User: The target is an MmcQ/YjbR family DNA-binding protein from Pseudomonadota, possibly one domain of a longer chain.
Target sequence: MARPRPAPDFEPQRALAAALPGATEDIKWGADLVYSVGGKMFCVFLLEAGRAATCSFKVDDERFLELTGVPGVIPAPYLARAKWVQVGRVHGLAGADLDALVRSSHALVASRLTKKLQRDIGISTGETTRPCRPAAEPGPHGERTVKA
The binder is an antibody Fv, numbered sequentially along each chain.
Starting VH and VL: VH: DVQLQESGPSLVKPSQTLSLTCSVTGDSITNNAWSWIRKFPGNRLEYMGFVFDKGKAYYNPSLKSRISITRDTSKNQYYLDLNSVTTEDTATYYCANLKLNYWGQGTLVTVSA VL: DIVLTQSPATLSVTPGNSVSLSCRASQSIYNLLHWYQQKSHESPRLLIKYINQLESGIPSRFSGSGSGTDFTLSINSVETEDFGMYFCQQNFDLNPTFGGGTKLEIK

A model of the two together, with the target as the first chain:
């Protein structure tokens, strides 16, 4: 008999997002699991039947076109102008690459926080203070923060 | 499962505020983001905006100076207020979820002296 | 604003024939293009999302194609229940827009 196939999910990325400095968790919009830093979203999981169906996050402006060319990676609905991407369960990204992108989203969003808040959360000044262009405020399916 | 129903006046005078209610059943309003859309005579659709987490809202830039979308979680309702209406605001108004896959049945509002 | 231009404005067809409806975007919207149907006295109904993904419960005679700025909704063997308005819609940013619509009517 076939045993249950492991569900494709984003649990490693969820656990990563939850552990990043200053990360806070909220459940919004019926099924969206949202991670924020300093009140600004950096990673969003769409839940279907309690399982993450997608993982969405902000990317560097210069990588947006490259990443949205990867199978299973699309511009995030409502957030594409803010350079967010959405990754589906079937995708062409390696797990380690996906983890790096989640870390990068956190850094991009955190770098737009005030220096005082960055210190209060315990975010290092080097890697996380990049001069990124401001994002619009998004939500997971049309919601967003100004800095995302 | 989720159902949305618009209610409010069918006639509003120019310069007044158009106020509509969307009643949501089958789910808690806190579990989604919620939109208003309108359809003008001549069949043009316009997305007006949405309300989400803790009552934050985002509005179509063309309406930003006169629109407000709010919610009341205790009544499981959300609202549209459109100030300073003109006859050009005559339309059928729909409530819908953010993904636009659940819609109310729509309510015609006529703006006329 | 991202403008979606639909053509033709009206399309007359005999039931059983196939049709194609056009939607053109004023800039690339990648695959963030969706199709809605609205019959008289009804609310809009989502048919197709992300260019070519059929929504649950939509008959397989509906299909979508295109990329970037040029998109097509196709209906194979039109049935009498298909007459009504068809709209494309984009959600590239927080200011979604709809096309002007195509009316599908009986010939």
């Amino acid at each position: 008999m076939a045993r249950p196939r492991p569900a494709p999910d984003f649990e490693p990325q969820r656990a990563l997002a939850a552990a990043l400095p200053g990360a806070t968790e909220d459940i919004k919009w019926g099924a969206d699991l949202v991670y924020s830093v300093g009140g600004k979203m950096f990673c969003v999981f769409l839940l279907e039947a309690g399982r993450a169906a997608t993982c969405s996050f902000k990317v560097d402006d210069e990588r947006f076109l490259e990443l949205t060319g990867v199978p299973g990676v699309i511009p995030a609905p409502y957030l594409a102008r803010a350079k967010w991407v959405q990754v589906g369960r079937v995708h062409g990204l390696a797990g380690a690459d996906l983890d790096a992108l989640v870390r990068s989203s956190h850094a991009l969003v955190a770098s737009r926080l005030t220096k005082k808040l960055q210190r209060d959360i315990g975010i290092s000044t080097g890697e996380t203070t990049r001069p990124c262009r401001p994002a619009a405020e998004p939500g997971p399916h049309g919601e967003r923060t100004v800095k995302a | 499962d989720v159902q949305l129903q618009e209610s409010g006046p069918s006639l509003v005078k120019p310069s007044q505020t158009l106020s509509l209610t969307c009643s949501v059943t089958g789910d808690s309003i806190t579990n989604n983001a919620w939109s208003w859309i309108r359809k003008f005579p001549g069949n043009r659709l316009e997305y007006m905006g949405f309300v989400f987490d803790k009552g934050k809202a985002y509005y179509n830039p063309s309406l930003k100076s006169r629109i407000s979308i709010t919610r009341d979680t205790s009544k499981n309702q959300y609202y549209l207020d459109l100030n300073s209406v003109t006859t050009e605001d005559t339309a059928t108004y729909y409530c819908a979820n953010l993904k636009l896959n659940y819609w109310g049945q729509g309510t015609l509002v006529t703006v006329s002296a | 604003d991202i403008v979606l231009t639909q053509s033709p404005a009206t399309l007359s067809v005999t039931p059983g024939n196939s049709v194609s409806l056009s939607c053109r975007a004023s800039q690339s919207i990648y695959n963030l293009l969706h199709w809605y149907q609205q019959k008289s006295h009804e609310s809009p109904r989502l048919l197709i999302k992300y260019i070519n993904q059929l929504e649950s419960g939509i008959p397989s005679r509906f299909s979508g194609s295109g990329s970037g700025t040029d998109f097509t909704l196709s209906i194979n063997s039109v049935e009498t229940e298909d007459f009504g308005m068809y709209f494309c819609q984009q959600n590239f940013d927080l200011n979604p827009t709809f096309g002007g619509g195509t009316k599908l009517e009986i010939k």
Where does the antibody sit?

Expert: On a patch running from D26 to R81 of the target. Strand residues D26, I27, K28, I74 and P75 lie beside loop residues W29, G30 and A76 to R81. It is mostly apolar and aromatic, with charges at its edges. In the starting model, H:A33 and H:F52 pack against W29, while H:D53 pairs with K28 but also lies near the like-charged D26. H:L98, L:N91, L:L94 and L:P96 surround Y78. L:Y30, L:N31, L:L32 and L:Y50 cover I74, P75 and P77, and L:D93 forms a salt bridge with R81. Everything here, structures and rankings alike, is computed; no assay stands behind it.

User: Take H:N32Y/L:P96N, in CDR-H1 and CDR-L3. Is this candidate a poorer binder than the parent sequence?

Expert: Yes, a poorer one is predicted, so the parent sequence stays. H:N32 makes only slight contact with W29 and G30, whereas L:P96 packs on Y78. Neither replacement can be placed reliably by the model. Swapping proline for polar asparagine may suit aromatic Y78 less well, but the pair doesn't separate the two effects.

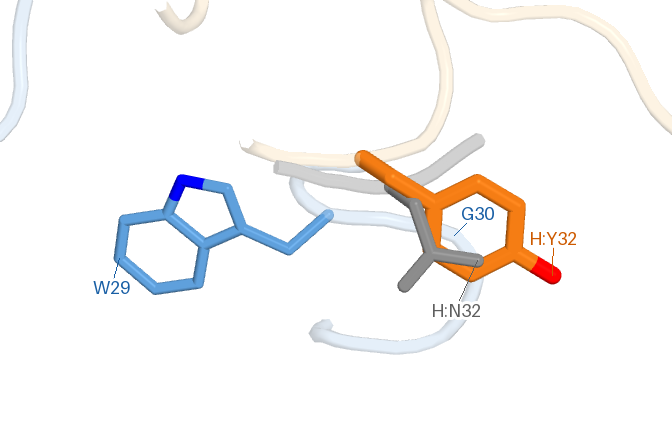
H:N32Y near W29 and G30 of the target, with the old side chain in gray, the new one in orange and target residues in blue. Only one of the repeated predictions is pictured each time, with dashes for its possible hydrogen bonds; the description keeps to bonds found in a majority of the models.

User: Now H:N32Q alone. Is it correct to say that it outperforms the parent sequence?

Expert: Incorrect; it is predicted to underperform, and the parent sequence is kept. This candidate isolates position 32. Glutamine keeps asparagine's amide but is longer, so size may be the problem beside W29 and G30. With no dependable placement for the new side chain, that remains a guess.

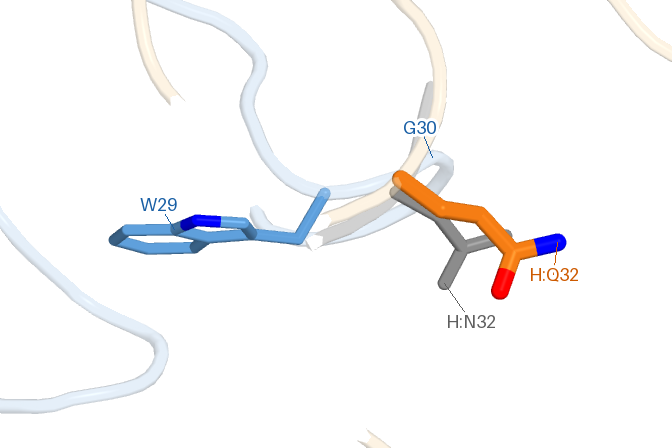
H:N32Q beside W29 and G30 of the target.

User: Next, H:K99R in CDR-H3 with L:D93E in CDR-L3. Both keep their charge. Does the pair compromise recognition?

Expert: Yes, the prediction is that recognition is compromised, and the parent sequence remains. H:K99 has only marginal contact with L46 and Y78, but L:D93 packs on R81 and forms a salt bridge with it. The modelled positions of both new side chains are uncertain. Glutamate's extra length may disturb the pairing with R81, though H:K99R could also contribute.

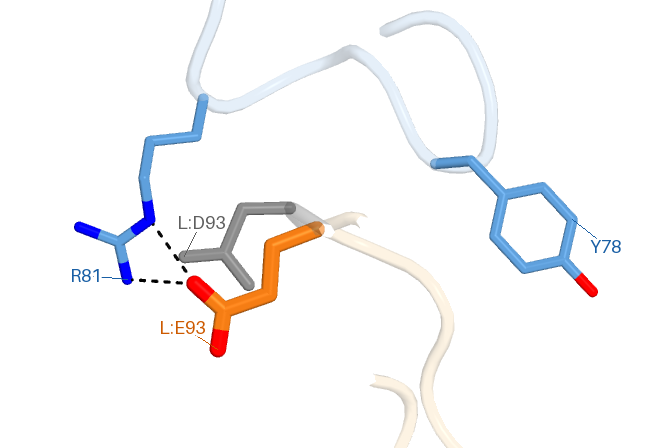
L:D93E near Y78 and R81 of the target.

User: Would H:A33L/L:L94Q, in CDR-H1 and CDR-L3, tighten or loosen the grip?

Expert: Neither, by prediction: it ranks about level, and the parent sequence is retained. H:A33 packs on W29, but H:L33 holds no steady contact with the target. L:Q94 still packs on Y78, as leucine did. The pose shifts, losing the backbone hydrogen bond between H:N31 and G30 and the packing of L:Y50 on P77. It also moves H:D53 away from like-charged D26, a relief that may offset some of the loss.

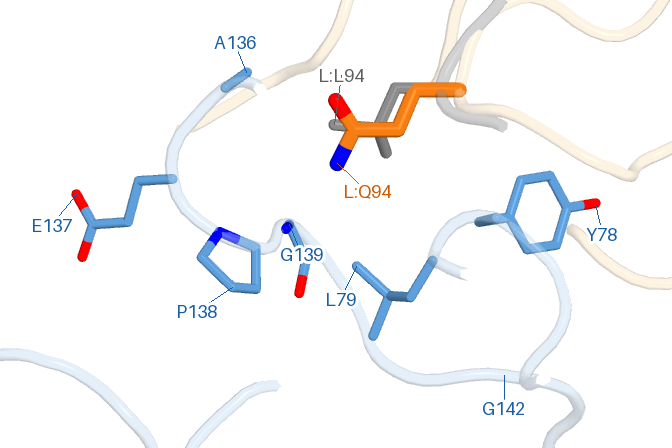
L:L94Q near Y78, L79 and the target's 136–142 stretch.

User: Would the antibody bind better or worse after H:L98S in CDR-H3 and L:L32M in CDR-L1?

Expert: Much worse, according to the prediction, so the parent sequence holds. H:L98 packs on Y78 and its backbone hydrogen-bonds to that residue; L:L32 packs on P75 and P77. The model has no trustworthy position for either replacement. Serine offers little apolar surface to Y78, a plausible cost, but the share owed to L:L32M is unknown.

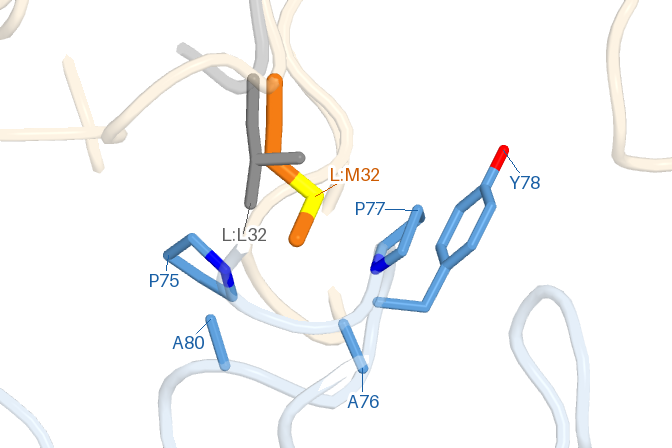
L:L32M laid onto the earlier design's pose, near P75, P77 and Y78 of the target.

User: Assess whether H:A33P/L:P96L damages binding. One substitution brings a proline in, the other takes one out.

Expert: It doesn't; binding is predicted to improve, and this candidate becomes the parent sequence. H:P33 still packs on W29, and L:L96 still packs on Y78. After a shift in pose, L:L32 no longer packs on P75, nor L:Y50 on I74. The listed contacts therefore don't explain the gain, and the pair leaves its source open.

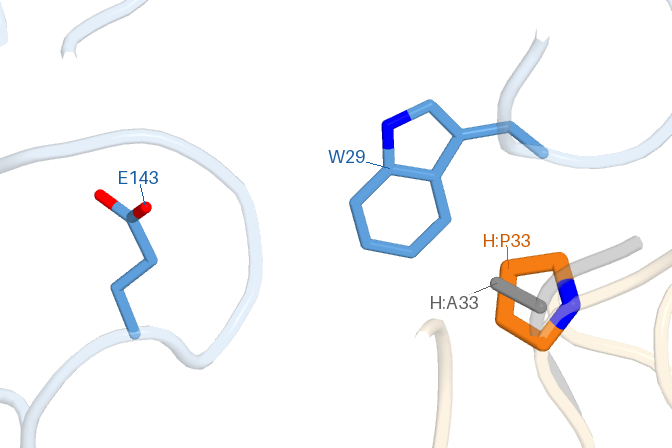
H:A33P near W29 and E143 of the target.

User: From this new parent, take H:P33A/L:L96A, which puts alanine at both positions. Is the candidate a poorer binder?

Expert: Yes, a poorer binder is predicted, and the parent sequence is unchanged. Where H:P33 packs on W29 and L:L96 on Y78, the alanines only graze those residues. L:L94 also loses its packing on Y78. The likely reason is that alanine's small side chain covers less of these aromatic rings.

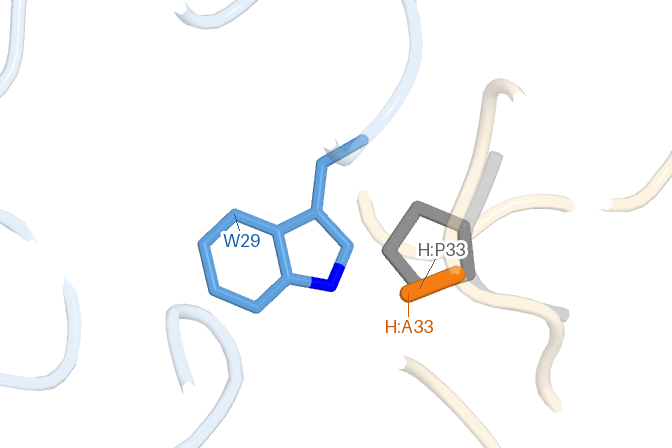
H:P33A beside W29 of the target.

User: Is it correct to say that L:L32I/L:F92D, in CDR-L1 and CDR-L3, outperforms the parent sequence?

Expert: Incorrect; it is expected to fall far short, and the parent sequence stands. L:L32 packs on P77. L:F92 packs on A80 and R81, and its backbone hydrogen-bonds with A80. Neither new side chain has a firm place in the model. Replacing a large aromatic with a small charged residue probably costs packing at L:92, but L:L32I isn't tested separately.

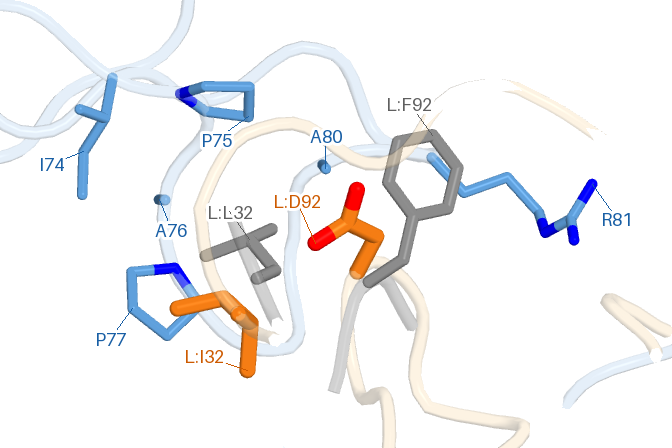
L:F92D and L:L32I laid onto the earlier design's pose, near P75, P77, A80 and R81 of the target.

User: L:L94K is a single substitution in CDR-L3. Does it compromise recognition?

Expert: Yes, severely, in the prediction, so the parent sequence is kept. L:L94 packs on Y78 and V146, while the lysine has no settled position. A positive charge is a poor replacement for an apolar side chain against these two residues, which probably explains the drop. With nothing else changed, the effect belongs to this position.

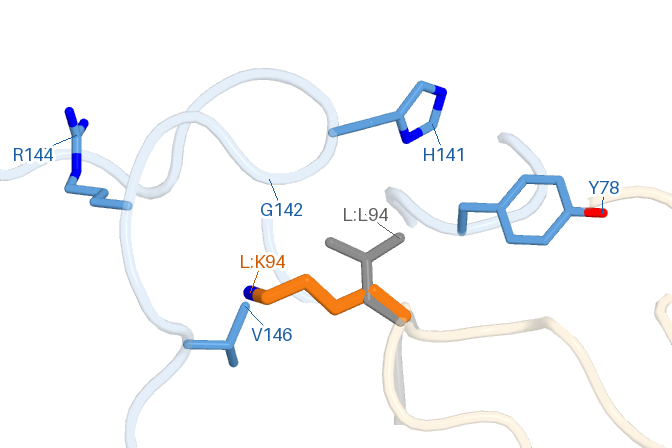
L:L94K laid onto the earlier design's pose, near Y78, H141 and V146 of the target.

User: Would H:F52I in CDR-H2, joined by L:L94N in CDR-L3, tighten or loosen the grip?

Expert: Loosen it, by a wide margin in the prediction; the parent sequence remains. H:F52 packs on W29, H141 and E143, and L:L94 on Y78 and V146. Both replacements lack a reliable modelled position. Polar asparagine may be a poor match for the apolar contacts at L:94, but this pair alone can't show which substitution matters more.

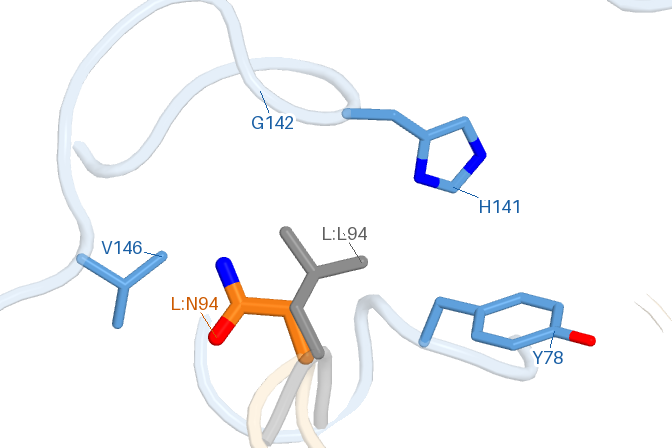
L:L94N laid onto the earlier design's pose, near Y78, H141 and V146 of the target.

User: Keep H:F52I but pair it with H:P33I. Would the antibody bind better or worse?

Expert: Neither; binding is predicted to be similar, and the parent sequence is retained. Both isoleucines pack on W29, as proline and phenylalanine did, though position 52 gives up H141 and E143. Keeping apolar contact with W29 may be enough here. The result also makes H:F52I less likely to be the sole cause of the previous candidate's large loss.

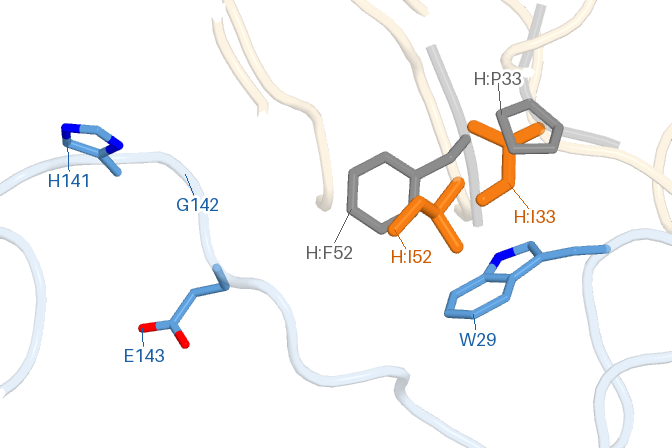
H:F52I and H:P33I near W29, H141 and E143 of the target.

User: Assess whether H:F50H in CDR-H2 with L:D93I in CDR-L3 damages binding.

Expert: It does; binding is predicted to suffer badly, and the parent sequence holds. H:F50 has no steady contact with the target, whereas L:D93 packs on R81 and forms a salt bridge with it. The model is unsure where either new side chain goes. Isoleucine has no charge to offer R81, a likely cost, but H:F50H may contribute too.

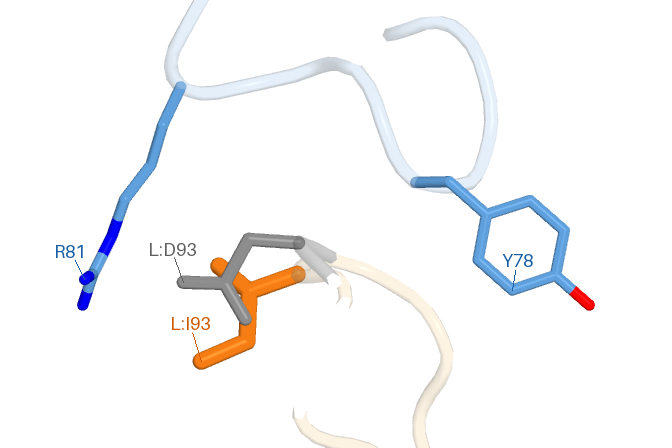
L:D93I near Y78 and R81 of the target.

User: Is H:N31S/L:Y30F, with one substitution in each chain's first CDR, a poorer binder than the parent sequence?

Expert: No, an equivalent binder is predicted, and the parent sequence stays. H:S31 only brushes W29 and G30, without the backbone hydrogen bond that H:N31 makes with G30. L:F30 packs on F64, L65 and P75 just as tyrosine did. In the shifted pose, the H:D53 side chain hydrogen-bonds to the backbones of W29 and G30 and leaves the vicinity of D26, which may compensate.

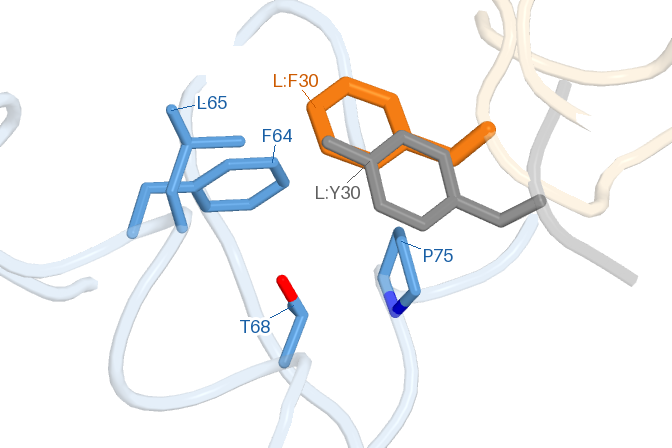
L:Y30F near F64, L65 and P75 of the target.

User: L:D93S now changes that aspartate alone. Is it correct to say that it outperforms the parent sequence?

Expert: Incorrect; it is predicted to underperform, so the parent sequence is unchanged. Serine still packs on R81 but loses the salt bridge, and the missing negative charge is the likely reason. The pose also shifts: H:N31 loses its backbone bond with G30, and H:D53 no longer sits near D26.

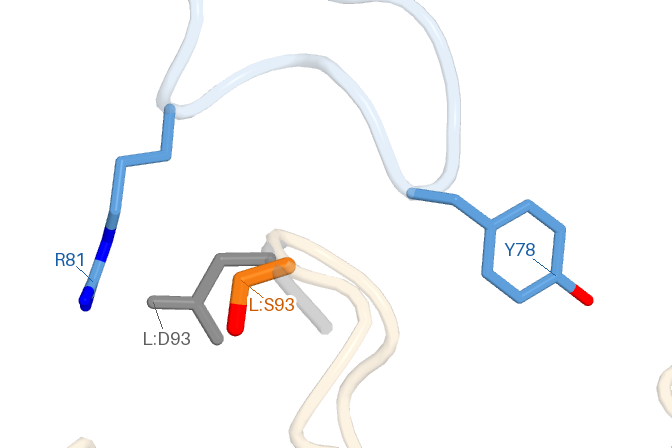
L:D93S near Y78 and R81 of the target.

User: In CDR-L1, does L:N31P compromise recognition?

Expert: No, recognition is predicted to improve by a large margin, and this candidate becomes the parent sequence. L:N31 only skims I74, while L:P31 packs on both I74 and P75. L:L32 gains packing on P75, although L:Y30 gives up F64 and P75. An apolar side chain probably suits this apolar surface better than asparagine does, and here the substitution stands alone.

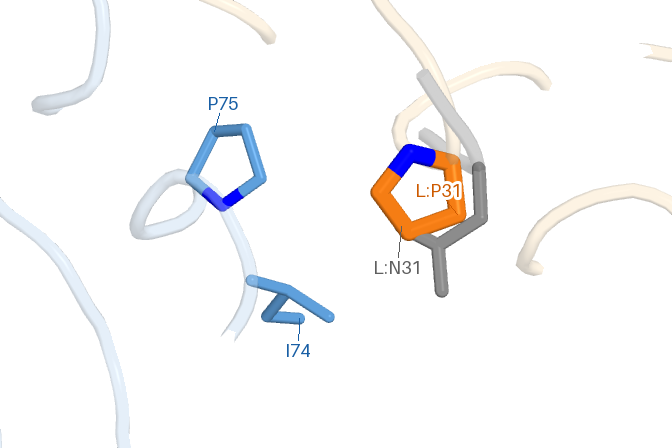
L:N31P beside I74 and P75 of the target.

User: Building on that, would L:L32M/L:Y50M, in CDR-L1 and CDR-L2, tighten or loosen the grip?

Expert: Loosen it greatly, by prediction; the parent sequence stands. L:M32 still packs on P75 and P77, but L:M50 loses tyrosine's packing on P77 and only touches I74 lightly. The pose moves and gains contacts elsewhere, including backbone hydrogen bonds from H:L98 and L:L94 to Y78. Losing the aromatic ring at L:50 may matter, but the contacts don't account for so large a drop.

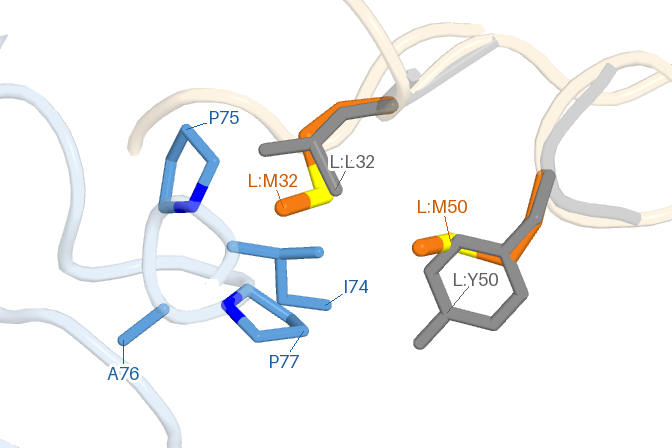
L:L32M and L:Y50M with the old binder laid onto the new pose, near I74, P75 and P77 of the target.

User: Would the antibody bind better or worse after H:F52P in CDR-H2 and L:Y30F in CDR-L1?

Expert: Better, the prediction says, and this candidate becomes the parent sequence. H:F52 packs on K28 and W29, but H:P52 barely reaches W29. L:F30 keeps tyrosine's marginal contact with P75. In the shifted pose, the H:D53 side chain gains a hydrogen bond to the backbone of W29. That may help, though the pair doesn't show which substitution brings the benefit.

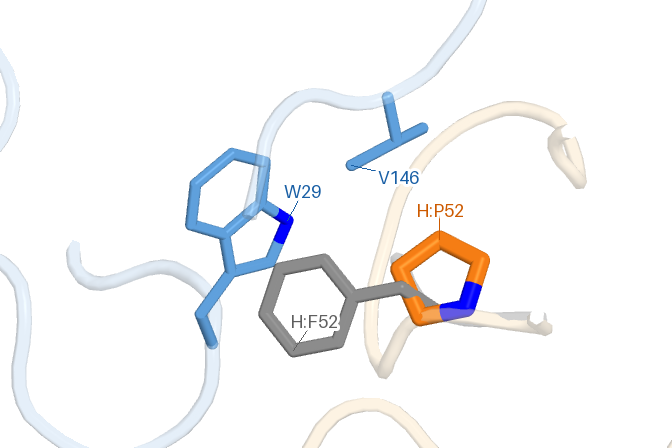
H:F52P with the old binder laid onto the new pose, near W29 and V146 of the target.

User: Which sequence is the overall best, and how does it differ from the start?

Expert: It is this last parent, carrying H:A33P, H:F52P, L:Y30F, L:N31P and L:P96L. It is predicted to bind far better than the starting antibody, with a confidently modelled interface.
Final VH and VL: VH: DVQLQESGPSLVKPSQTLSLTCSVTGDSITNNPWSWIRKFPGNRLEYMGFVPDKGKAYYNPSLKSRISITRDTSKNQYYLDLNSVTTEDTATYYCANLKLNYWGQGTLVTVSA VL: DIVLTQSPATLSVTPGNSVSLSCRASQSIFPLLHWYQQKSHESPRLLIKYINQLESGIPSRFSGSGSGTDFTLSINSVETEDFGMYFCQQNFDLNLTFGGGTKLEIK

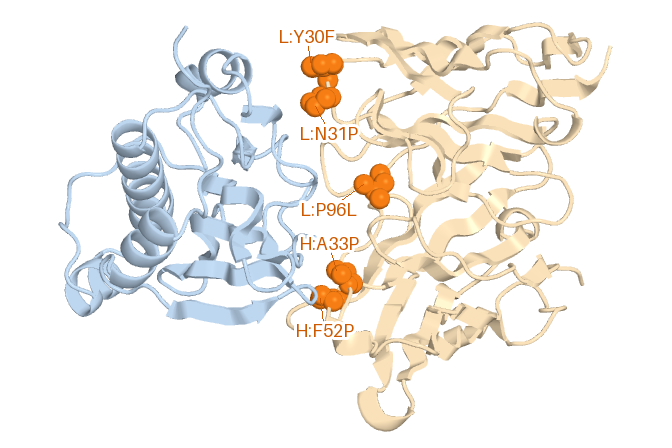
The whole final complex, with the target in pale blue, the binder in pale orange and the side chains that differ from the start as orange spheres.

User: What does this target want from a binder?

Expert: The predictions favor apolar side chains over its apolar centre and a negative charge at R81. The clearest lessons come from single substitutions. Proline at L:31 suits I74 and P75 better than asparagine. Aspartate at L:93 is preferred to serine; glutamate and isoleucine also lose there, though each came with a partner. At L:94, leucine suits Y78 and lysine is to be avoided. Asparagine appears in a losing pair, yet glutamine in a neutral one, so not every polar residue is ruled out. At H:32, asparagine is favored over the longer glutamine.

Other lessons are less certain because edits came together. Leucine at L:96 and proline at H:33 look favorable facing Y78 and W29, and reverting both to alanine loses ground. H:52 doesn't need phenylalanine: isoleucine appears in a neutral pair and proline in a winning one. L:30 accepts tyrosine or phenylalanine. It seems prudent to keep leucine at H:98 and L:32, tyrosine at L:50 and phenylalanine at L:92, since every change there belongs to a pair with a large predicted loss.

In the final model, H:D53 bonds to the backbone of W29, H:K54 forms a salt bridge with D26, and L:N91 makes a backbone bond with Y78. None of these three was varied, so their importance is inferred from contacts alone.